Student: What surface does this nanobody cover on its target, a DUF3990 domain-containing protein from Streptococcus?

The target sequence: MKLYHYSTFENFPSIQKEGLKIGSDGFVYLAESHELARAFAYFYGLQAYALFEVDIEPNEISESTDHNAEYFKGLTQKTSAKCYISEHNIPADRVKFIDMFWV

The starting nanobody: QVQLVESGGGSVQAGGSLRLSCAASGYTDNDYVVAWFRQAPGKGDERVAVISTSTGSTNYADSVKGRFTISQDNAKNTVYLQMNSLKPEDTALYYCASAKYYGGGAPDINWGQGTQVTVSS

Computed backbone of the complex, before any changes:
Amino acid sequence: MKLYHYSTFENFPSIQKEGLKIGSDGFVYLAESHELARAFAYFYGLQAYALFEVDIEPNEISESTDHNAEYFKGLTQKTSAKCYISEHNIPADRVKFIDMFWV
Amino acid sequence: QVQLVESGGGSVQAGGSLRLSCAASGYTDNDYVVAWFRQAPGKGDERVAVISTSTGSTNYADSVKGRFTISQDNAKNTVYLQMNSLKPEDTALYYCASAKYYGGGAPDINWGQGTQVTVSS
């Protein structure tokens, strides 16, 4: 399935070469859509960020609880705002750069 | 548990100034963002300004650039919104929101209750 990840501009070279590594909390975070990932970056006020498409299987991820799903449904004009986590690194050959965004 | 308390709202004539405060409790470090939102009658919510408490980086809505300034006092866990050159269209319920930043993560947003700002002609 295709999921989406936003990251700061500083991380772009390492993601392209090494893929997505679990953070200090033990997870890689994934959003169900382009619009949802961008809405998260917008909330945090990121001035610049990169967007990635991630090819992953449902058995490799868990659904993450989002206490604010209704806010993000409204912001993205979608009926769903699902997020997922991976407890494992995602290799670079499963991660595709989509675009960069500036605010 | 994280709690946000807004203060500083009120009524002012156009051209006036107000300073809003958002006091945060329950955070153990300075790795979160605080945003000010406003909701005016008949309009959707607008994110007015946001600050990263760790980096001090800020971002503003175009409608308030040059008039509003977001700032922080990390010793008090408080974020301020200085609103200058106020216009009647700035009339709204202003509320703060915060979320811890996890690289790539979804914000787990904590919402404040809001403070009313009314700007008369």
């Amino acid at each position: 399935m295709k999921l989406y990840h936003y990251s700061t501009f500083e991380n772009f070279p390492s993601i392209q070469k090494e893929g997505l590594k679990i953070g200090s909390d033990g997870f890689v975070y994934l959003a169900e859509s382009h619009e949802l990932a961008r809405a998260f970056a917008y909330f945090y006020g990121l001035q610049a960020y990169a967007l990635f498409e991630v090819d992953i299987e449902p058995n490799e991820i868990s659904e993450s609880t989002d206490h604010n799903a209704e806010y993000f449904k409204g912001l993205t004009q979608k009926t769903s705002a699902k997020c997922y986590i991976s407890e494992h690194n995602i290799p670079a050959d499963r991660v595709k750069f989509i675009d960069m965004f500036w605010v | 548990q994280v709690q946000l308390v807004e203060s500083g709202g009120g009524s002012v004539q156009a051209g006036g100034s107000l300073r809003l405060s958002c006091a945060a409790s329950g955070y153990t470090d300075n790795d979160y963002v605080v945003a000010w939102f406003r909701q005016a009658p008949g309009k959707g919510d607008e994110r007015v300004a946001v600050i990263s408490t760790s980096t001090g980086s800020t971002n503003y809505a175009d409608s308030v650039k040059g008039r509003f300034t977001i700032s922080q006092d990390n010793a008090k866990n408080t974020v301020y919104l200085q609103m200058n050159s106020l216009k009647p269209e700035d009339t709204a319920l202003y509320y703060c929101a915060s979320a811890k930043y996890y690289g790539g993560g979804a914000p787990d947003i904590n919402w404040g209750q809001g403070t009313q700002v009314t700007v008369s002609s």

Tutor: It covers an aromatic helical patch, including F40, Y42, F43, Y44, Y71 and F72, along with strand residues Y6 and Y29 and nearby loops. Numbering runs sequentially along each chain, without an antibody scheme. However plausible they look, the structures and binding effects here are computed, not measured.

Student: Each step modifies the reference, the best design so far. What does A99Y in the binder's CDR3 do?

Tutor: It is predicted to bind far worse. A99 rests against target F43, and with tyrosine no reliable complex emerges. The space probably suits a methyl group better than a ring.

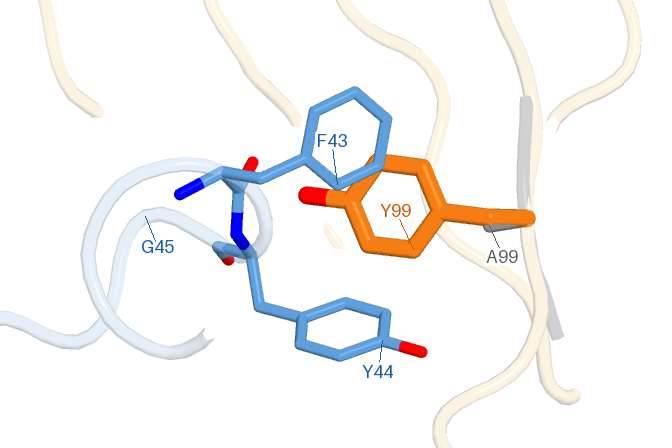
A99Y overlaid on the earlier pose near target F43, Y44 and G45, with the old side chain gray, the new one orange and target residues blue. In every panel, a dashed line is a polar contact in that particular model; some don't hold up in repeat predictions, and the text doesn't count them.

Student: And S57R/K100R, in CDR2 and CDR3?

Tutor: The modelled interface improves, and this becomes the reference. S57 grazes target Q47, while R57 finds no consistent partner. R100 keeps the lysine's backbone hydrogen bond to target Y44. These contacts don't explain the gain.

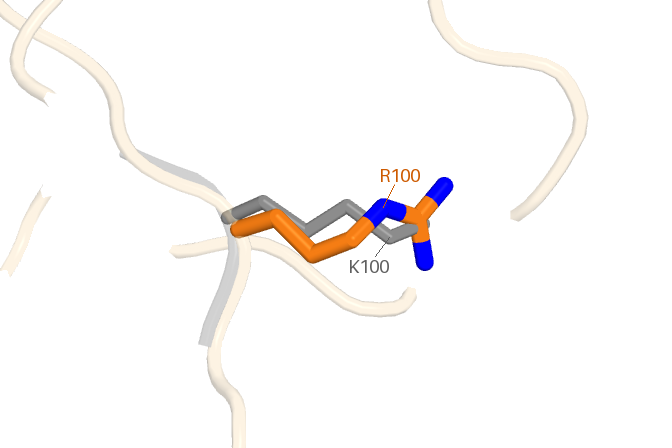
K100R, with no target residue near enough to draw.

Student: What about Y102D in CDR3?

Tutor: It is a poorer predicted binder. Tyrosine lies against target Y29; aspartate gives that up and sits near target D25, where like charges probably repel.

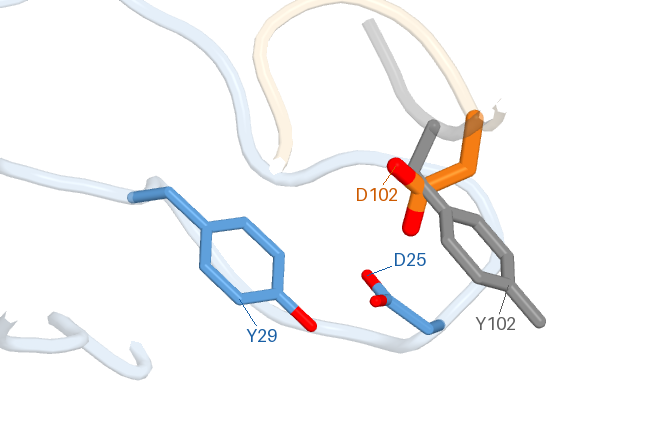
Y102D with target D25 and Y29.

Student: And Y102R at the same position?

Tutor: Predicted binding is essentially unchanged, so the reference stays. Arginine keeps the packing on target Y29, hydrogen-bonds to it and forms a salt bridge with target D66, while binder A106 gains contact with target H67. The cost of stripping water from charged groups may offset these additions.

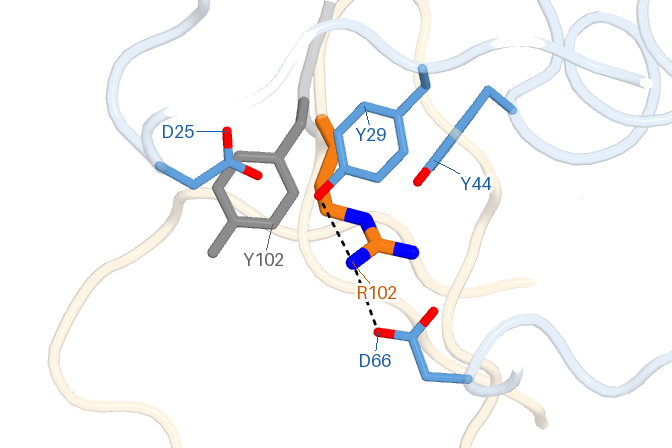
Y102R with target D25, Y29, Y44 and D66.

Student: How does G105D, further along CDR3, fare?

Tutor: It is expected to be a much weaker binder. G105 hydrogen-bonds through its backbone to target Y6, and the variant has no dependable placement. Such a close approach may leave no room for a side chain.

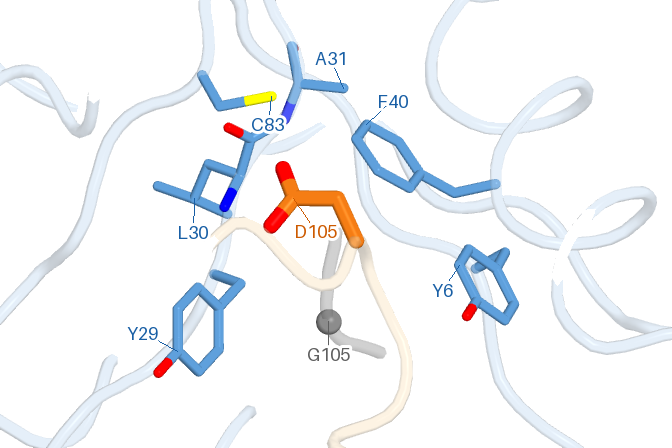
G105D with target Y6, Y29, F40 and C83.

Student: What happens with P107L/D108G, both in CDR3?

Tutor: The modelled interface deteriorates sharply, leaving the binding mode uncertain. P107 nestles among target F40, F43, Y44 and F72, whereas D108 only brushes target H67. Losing proline's fit and rigidity is a plausible cause, but the added glycine could also loosen the loop.

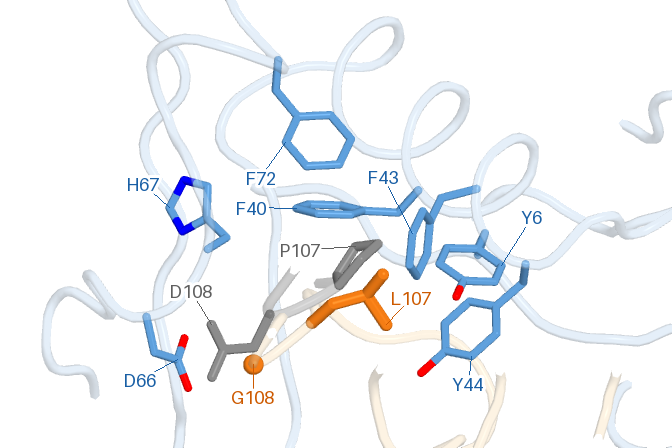
P107L/D108G with target F40, F43, Y44, H67 and F72.

Student: And A97W/Y102R/G105F/P107F, all in CDR3?

Tutor: The combination is computed to be highly unfavorable, with no trustworthy pose. A97 lightly touches target F43, and the other substitutions alter the contacts with target Y29, Y6 and the aromatic patch. Since Y102R alone is tolerated, I suspect crowding by the new rings.

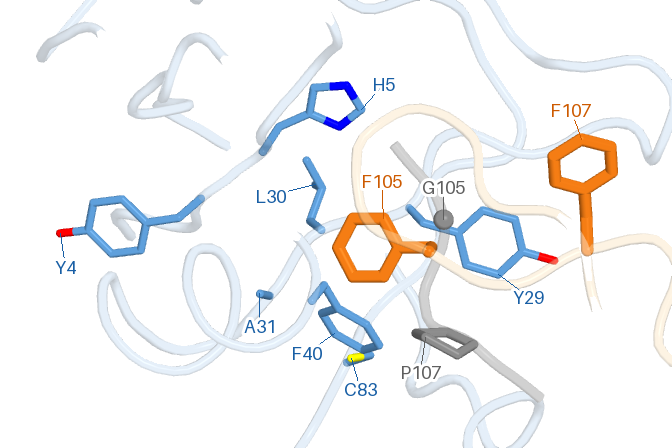
G105F and P107F with target H5, Y29, F40 and C83.

Student: What does G105A do alone?

Tutor: It is predicted to bind far worse. The pose that has G105 bonded to target Y6 is no longer convincingly recovered. As both alanine and aspartate have this effect, the position seems to need glycine's tiny size or its freedom of backbone angles.

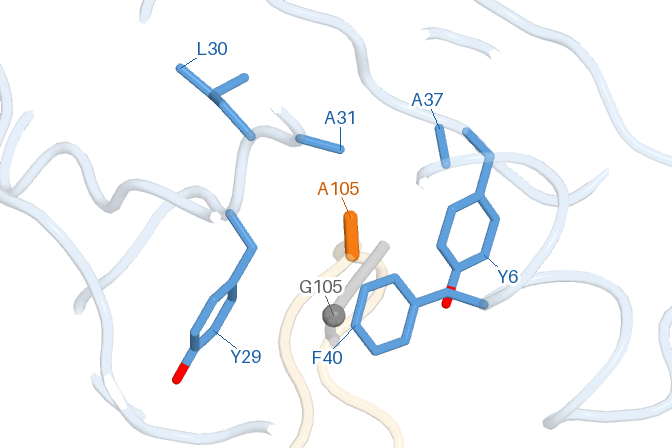
G105A with target Y6, Y29, A31 and F40.

Student: And G103E, in the same loop?

Tutor: This is a better predicted binder and the new reference. Glycine only skims target H5 and Y29. Glutamate lies against target S7 and hydrogen-bonds to S7, N11 and the backbone of T8, while binder A106 gains packing on target H67. Those polar groups plausibly suit a carboxylate.

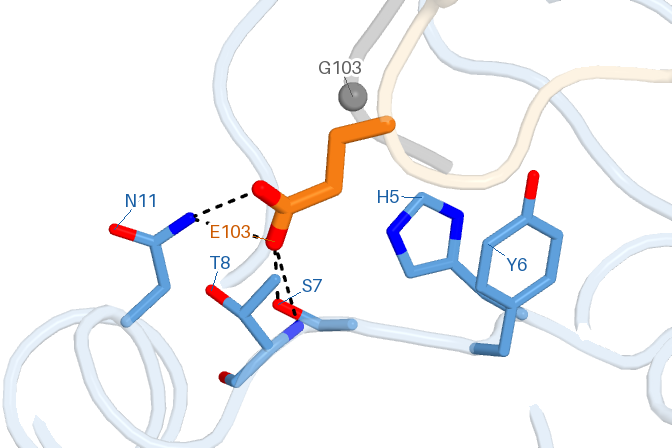
G103E with target H5, S7, T8 and N11.

Student: What comes of G104I/A106F in CDR3?

Tutor: It is expected to be a far weaker binder, with no settled position on the target. G104 passes lightly over target H5, Y6 and Y29, and A106 fits against target F40, H67 and C83. Either larger side chain could push the loop away.

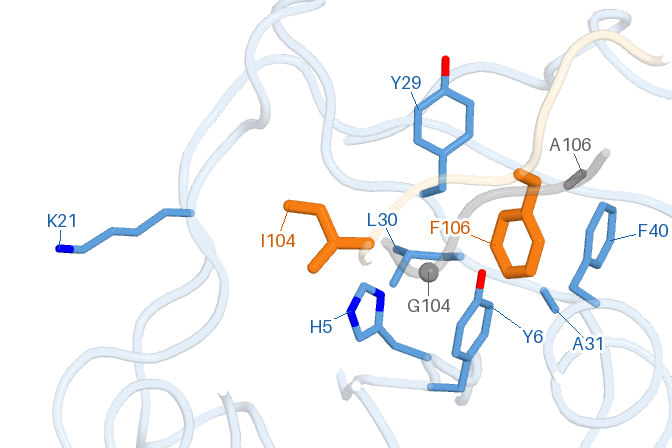
G104I/A106F with target H5, Y6, Y29 and F40.

Student: How about E103Y/G104R?

Tutor: The modelled interface deteriorates severely, and no credible arrangement remains. The glutamate that bonds to target S7, T8 and N11 is gone, and a long side chain replaces the glycine beside target Y6. Their effects can't be separated.

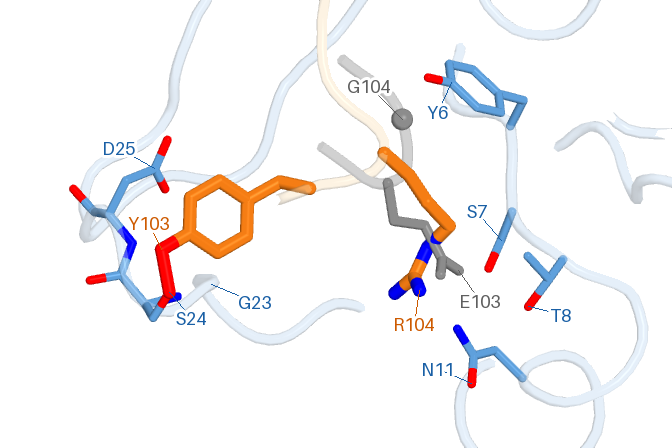
E103Y/G104R with target Y6, S7, T8 and N11.

Student: And R100F/P107W, also in CDR3?

Tutor: That is a much poorer predicted binder, with an unresolved pose. R100 bonds to target Y44 through its backbone, which phenylalanine could in principle do too. Tryptophan may overfill proline's place in the aromatic patch, though the lost charge could also matter.

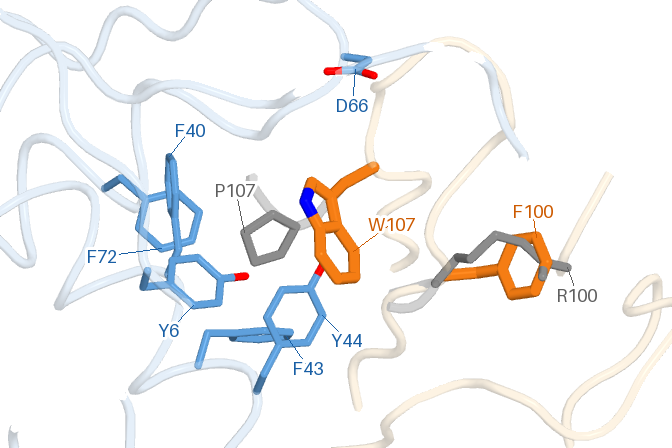
R100F/P107W overlaid on the earlier pose, with target F40, F43, Y44, D66 and F72.

Student: What is the outcome of G104S/G105L?

Tutor: It is computed to be strongly unfavorable and cannot be placed reliably. Both glycines run close to target Y6. The earlier substitutions at 105 suggest leucine could account for this, so we learn little about serine at 104.

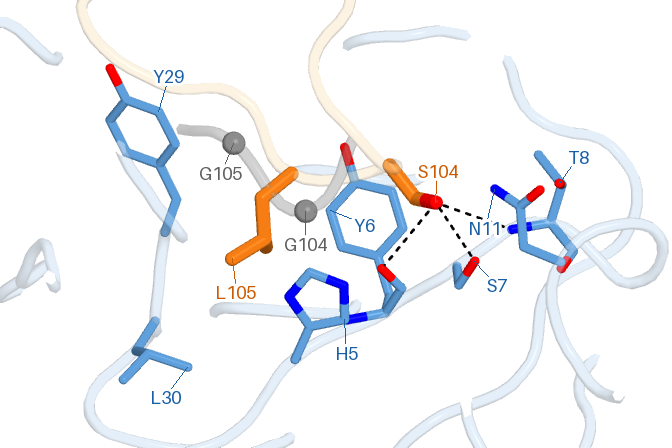
G104S/G105L with target H5, Y6, S7 and Y29.

Student: And E103Y/I109H in CDR3?

Tutor: The pair is predicted to bind far worse, with no clear binding mode. Besides removing the glutamate's hydrogen bonds, it replaces an isoleucine packed against target F43, N68, Y71 and F72. Polar histidine may suit that largely aromatic surface poorly, but neither substitution is isolated.

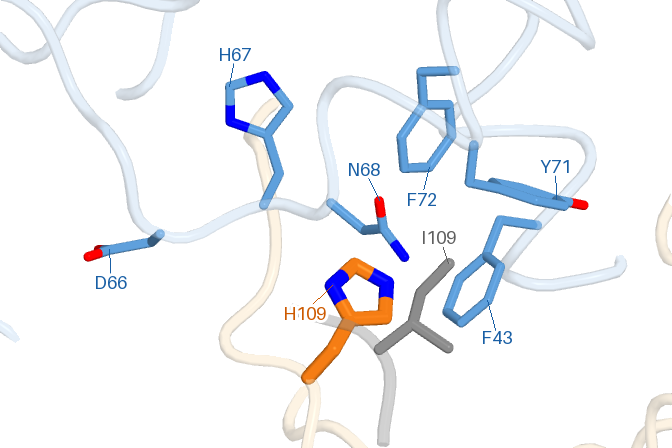
I109H with target F43, N68, Y71 and F72.

Student: What about V50I/P107M, in CDR2 and CDR3?

Tutor: It is expected to be a much weaker binder, again without a dependable complex. V50 makes glancing contact with target F43, Y44 and G45. Methionine is hydrophobic but cannot fix the backbone as proline does, which may matter; the larger isoleucine could also contribute.

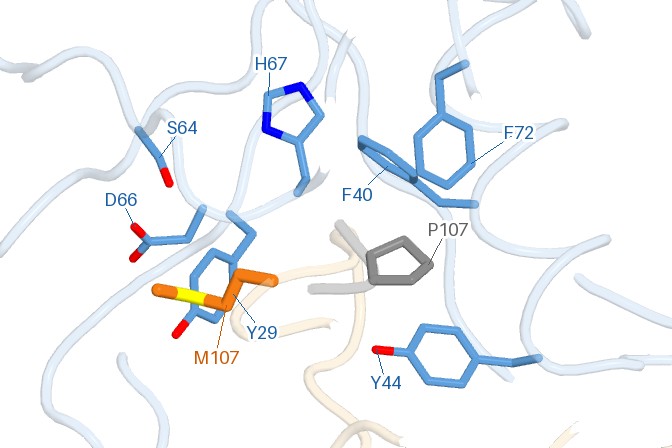
P107M with target F40, Y44, H67 and F72.

Student: How does Y101N/Y102R in CDR3 compare?

Tutor: It is predicted to bind better and becomes the reference. N101 retains only a trace of tyrosine's packing on target Y44. Y102 lies against target D25 and Y29; R102 keeps the Y29 packing, hydrogen-bonds to it and forms salt bridges with target D25 and D66. Meanwhile binder E103 loses its hydrogen bonds to target S7, T8 and N11. Charge pairing may help, but Y102R alone is neutral on an earlier reference, so the gain may depend on N101 or E103.

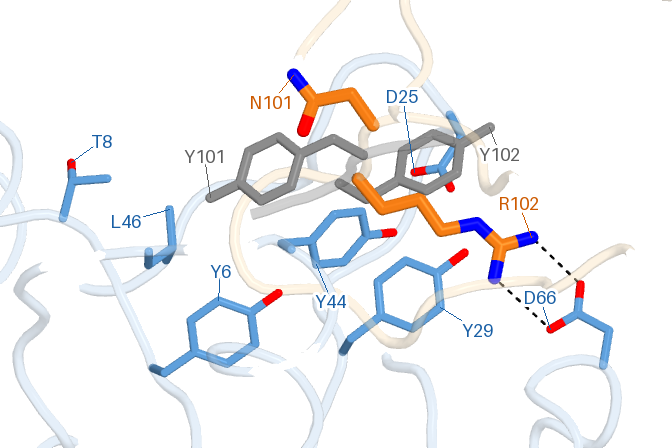
Y101N/Y102R with target D25, Y29, Y44 and D66.

Student: And D31S/V33T/V34F/N59F, spanning CDR1 and CDR2?

Tutor: The modelled interface improves, making this the reference. Positions 31 and 34 have no lasting target contact before or after, and T33 packs on target Y44 as valine does. F59 trades asparagine's hydrogen bond to the target G45 backbone for broader packing on target G45, Q47 and V103. Binder V50 also settles against G45. The wider nonpolar contact is a plausible reason, though no substitution is tested separately.

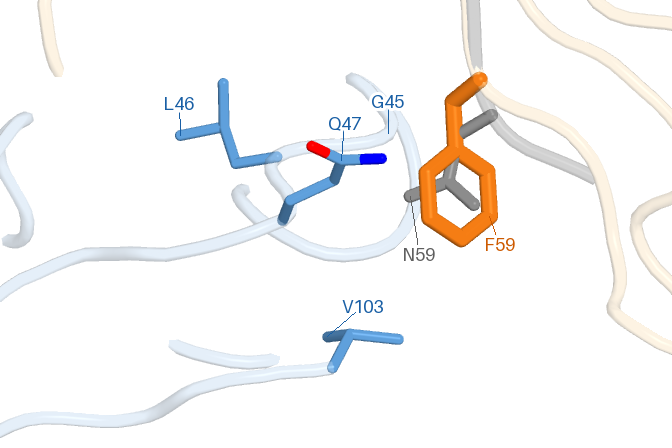
N59F with target G45, L46, Q47 and V103.

Student: What does T33P/A97G/G104L/P107L, in CDR1 and CDR3, do?

Tutor: It is computed to be very unfavorable, with no believable pose. T33 and A97 lean on target Y44 and F43, G104 skirts target Y6, and P107 sits in the aromatic patch. Every substitution adds or removes a glycine or proline, so the loops may change shape.

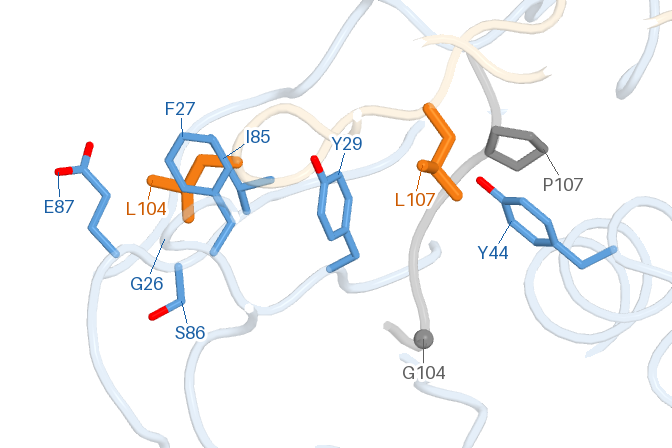
G104L and P107L overlaid on the earlier pose, with target F27, Y29, Y44 and I85.

Student: Which design is best overall?

Tutor: The one carrying D31S/V33T/V34F/S57R/N59F/K100R/Y101N/Y102R/G103E. It is a far better predicted binder than the start, with a confidently modelled interface.

Its sequence: QVQLVESGGGSVQAGGSLRLSCAASGYTDNSYTFAWFRQAPGKGDERVAVISTSTGRTFYADSVKGRFTISQDNAKNTVYLQMNSLKPEDTALYYCASARNREGGAPDINWGQGTQVTVSS

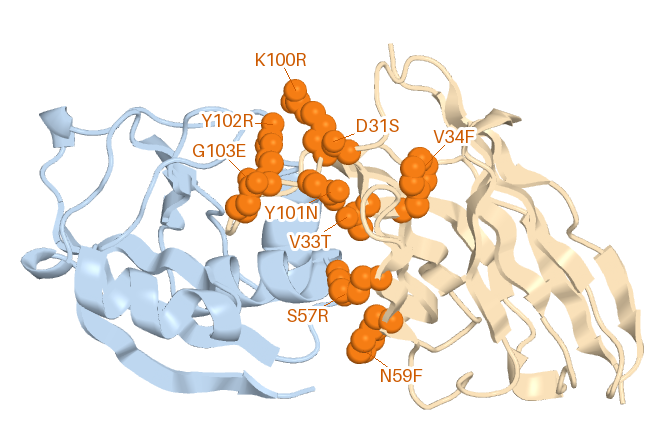
The final complex, with the target pale blue, the binder pale orange and side chains differing from the start as orange spheres.

Student: So what does this target want from a binder?

Tutor: The predictions favor a compact CDR3 against the target's aromatic patch: small A99 on F43, glycine at 105 for the backbone bond to Y6, and A106, P107 and I109 as a nonpolar surface over F40, F43, Y44, Y71 and F72. Framework F37, R47 and W111 add contacts with target F43, Y42 and Y71, respectively.

Around that core, the favored design offers polar and charged groups. Its R100 and R102 pair with target D66, R57 bonds to the backbone of target Y44 and G45, and E103 now bonds to target S24, despite lying near D25. Its F59 supplies a ring beside target G45, Q47 and V103.

The predictions argue against tyrosine at binder position 99, any side chain at 105, and aspartate at 102. Keeping G104, A106, P107 and I109 also looks prudent, although they are only ever replaced in combination with other substitutions.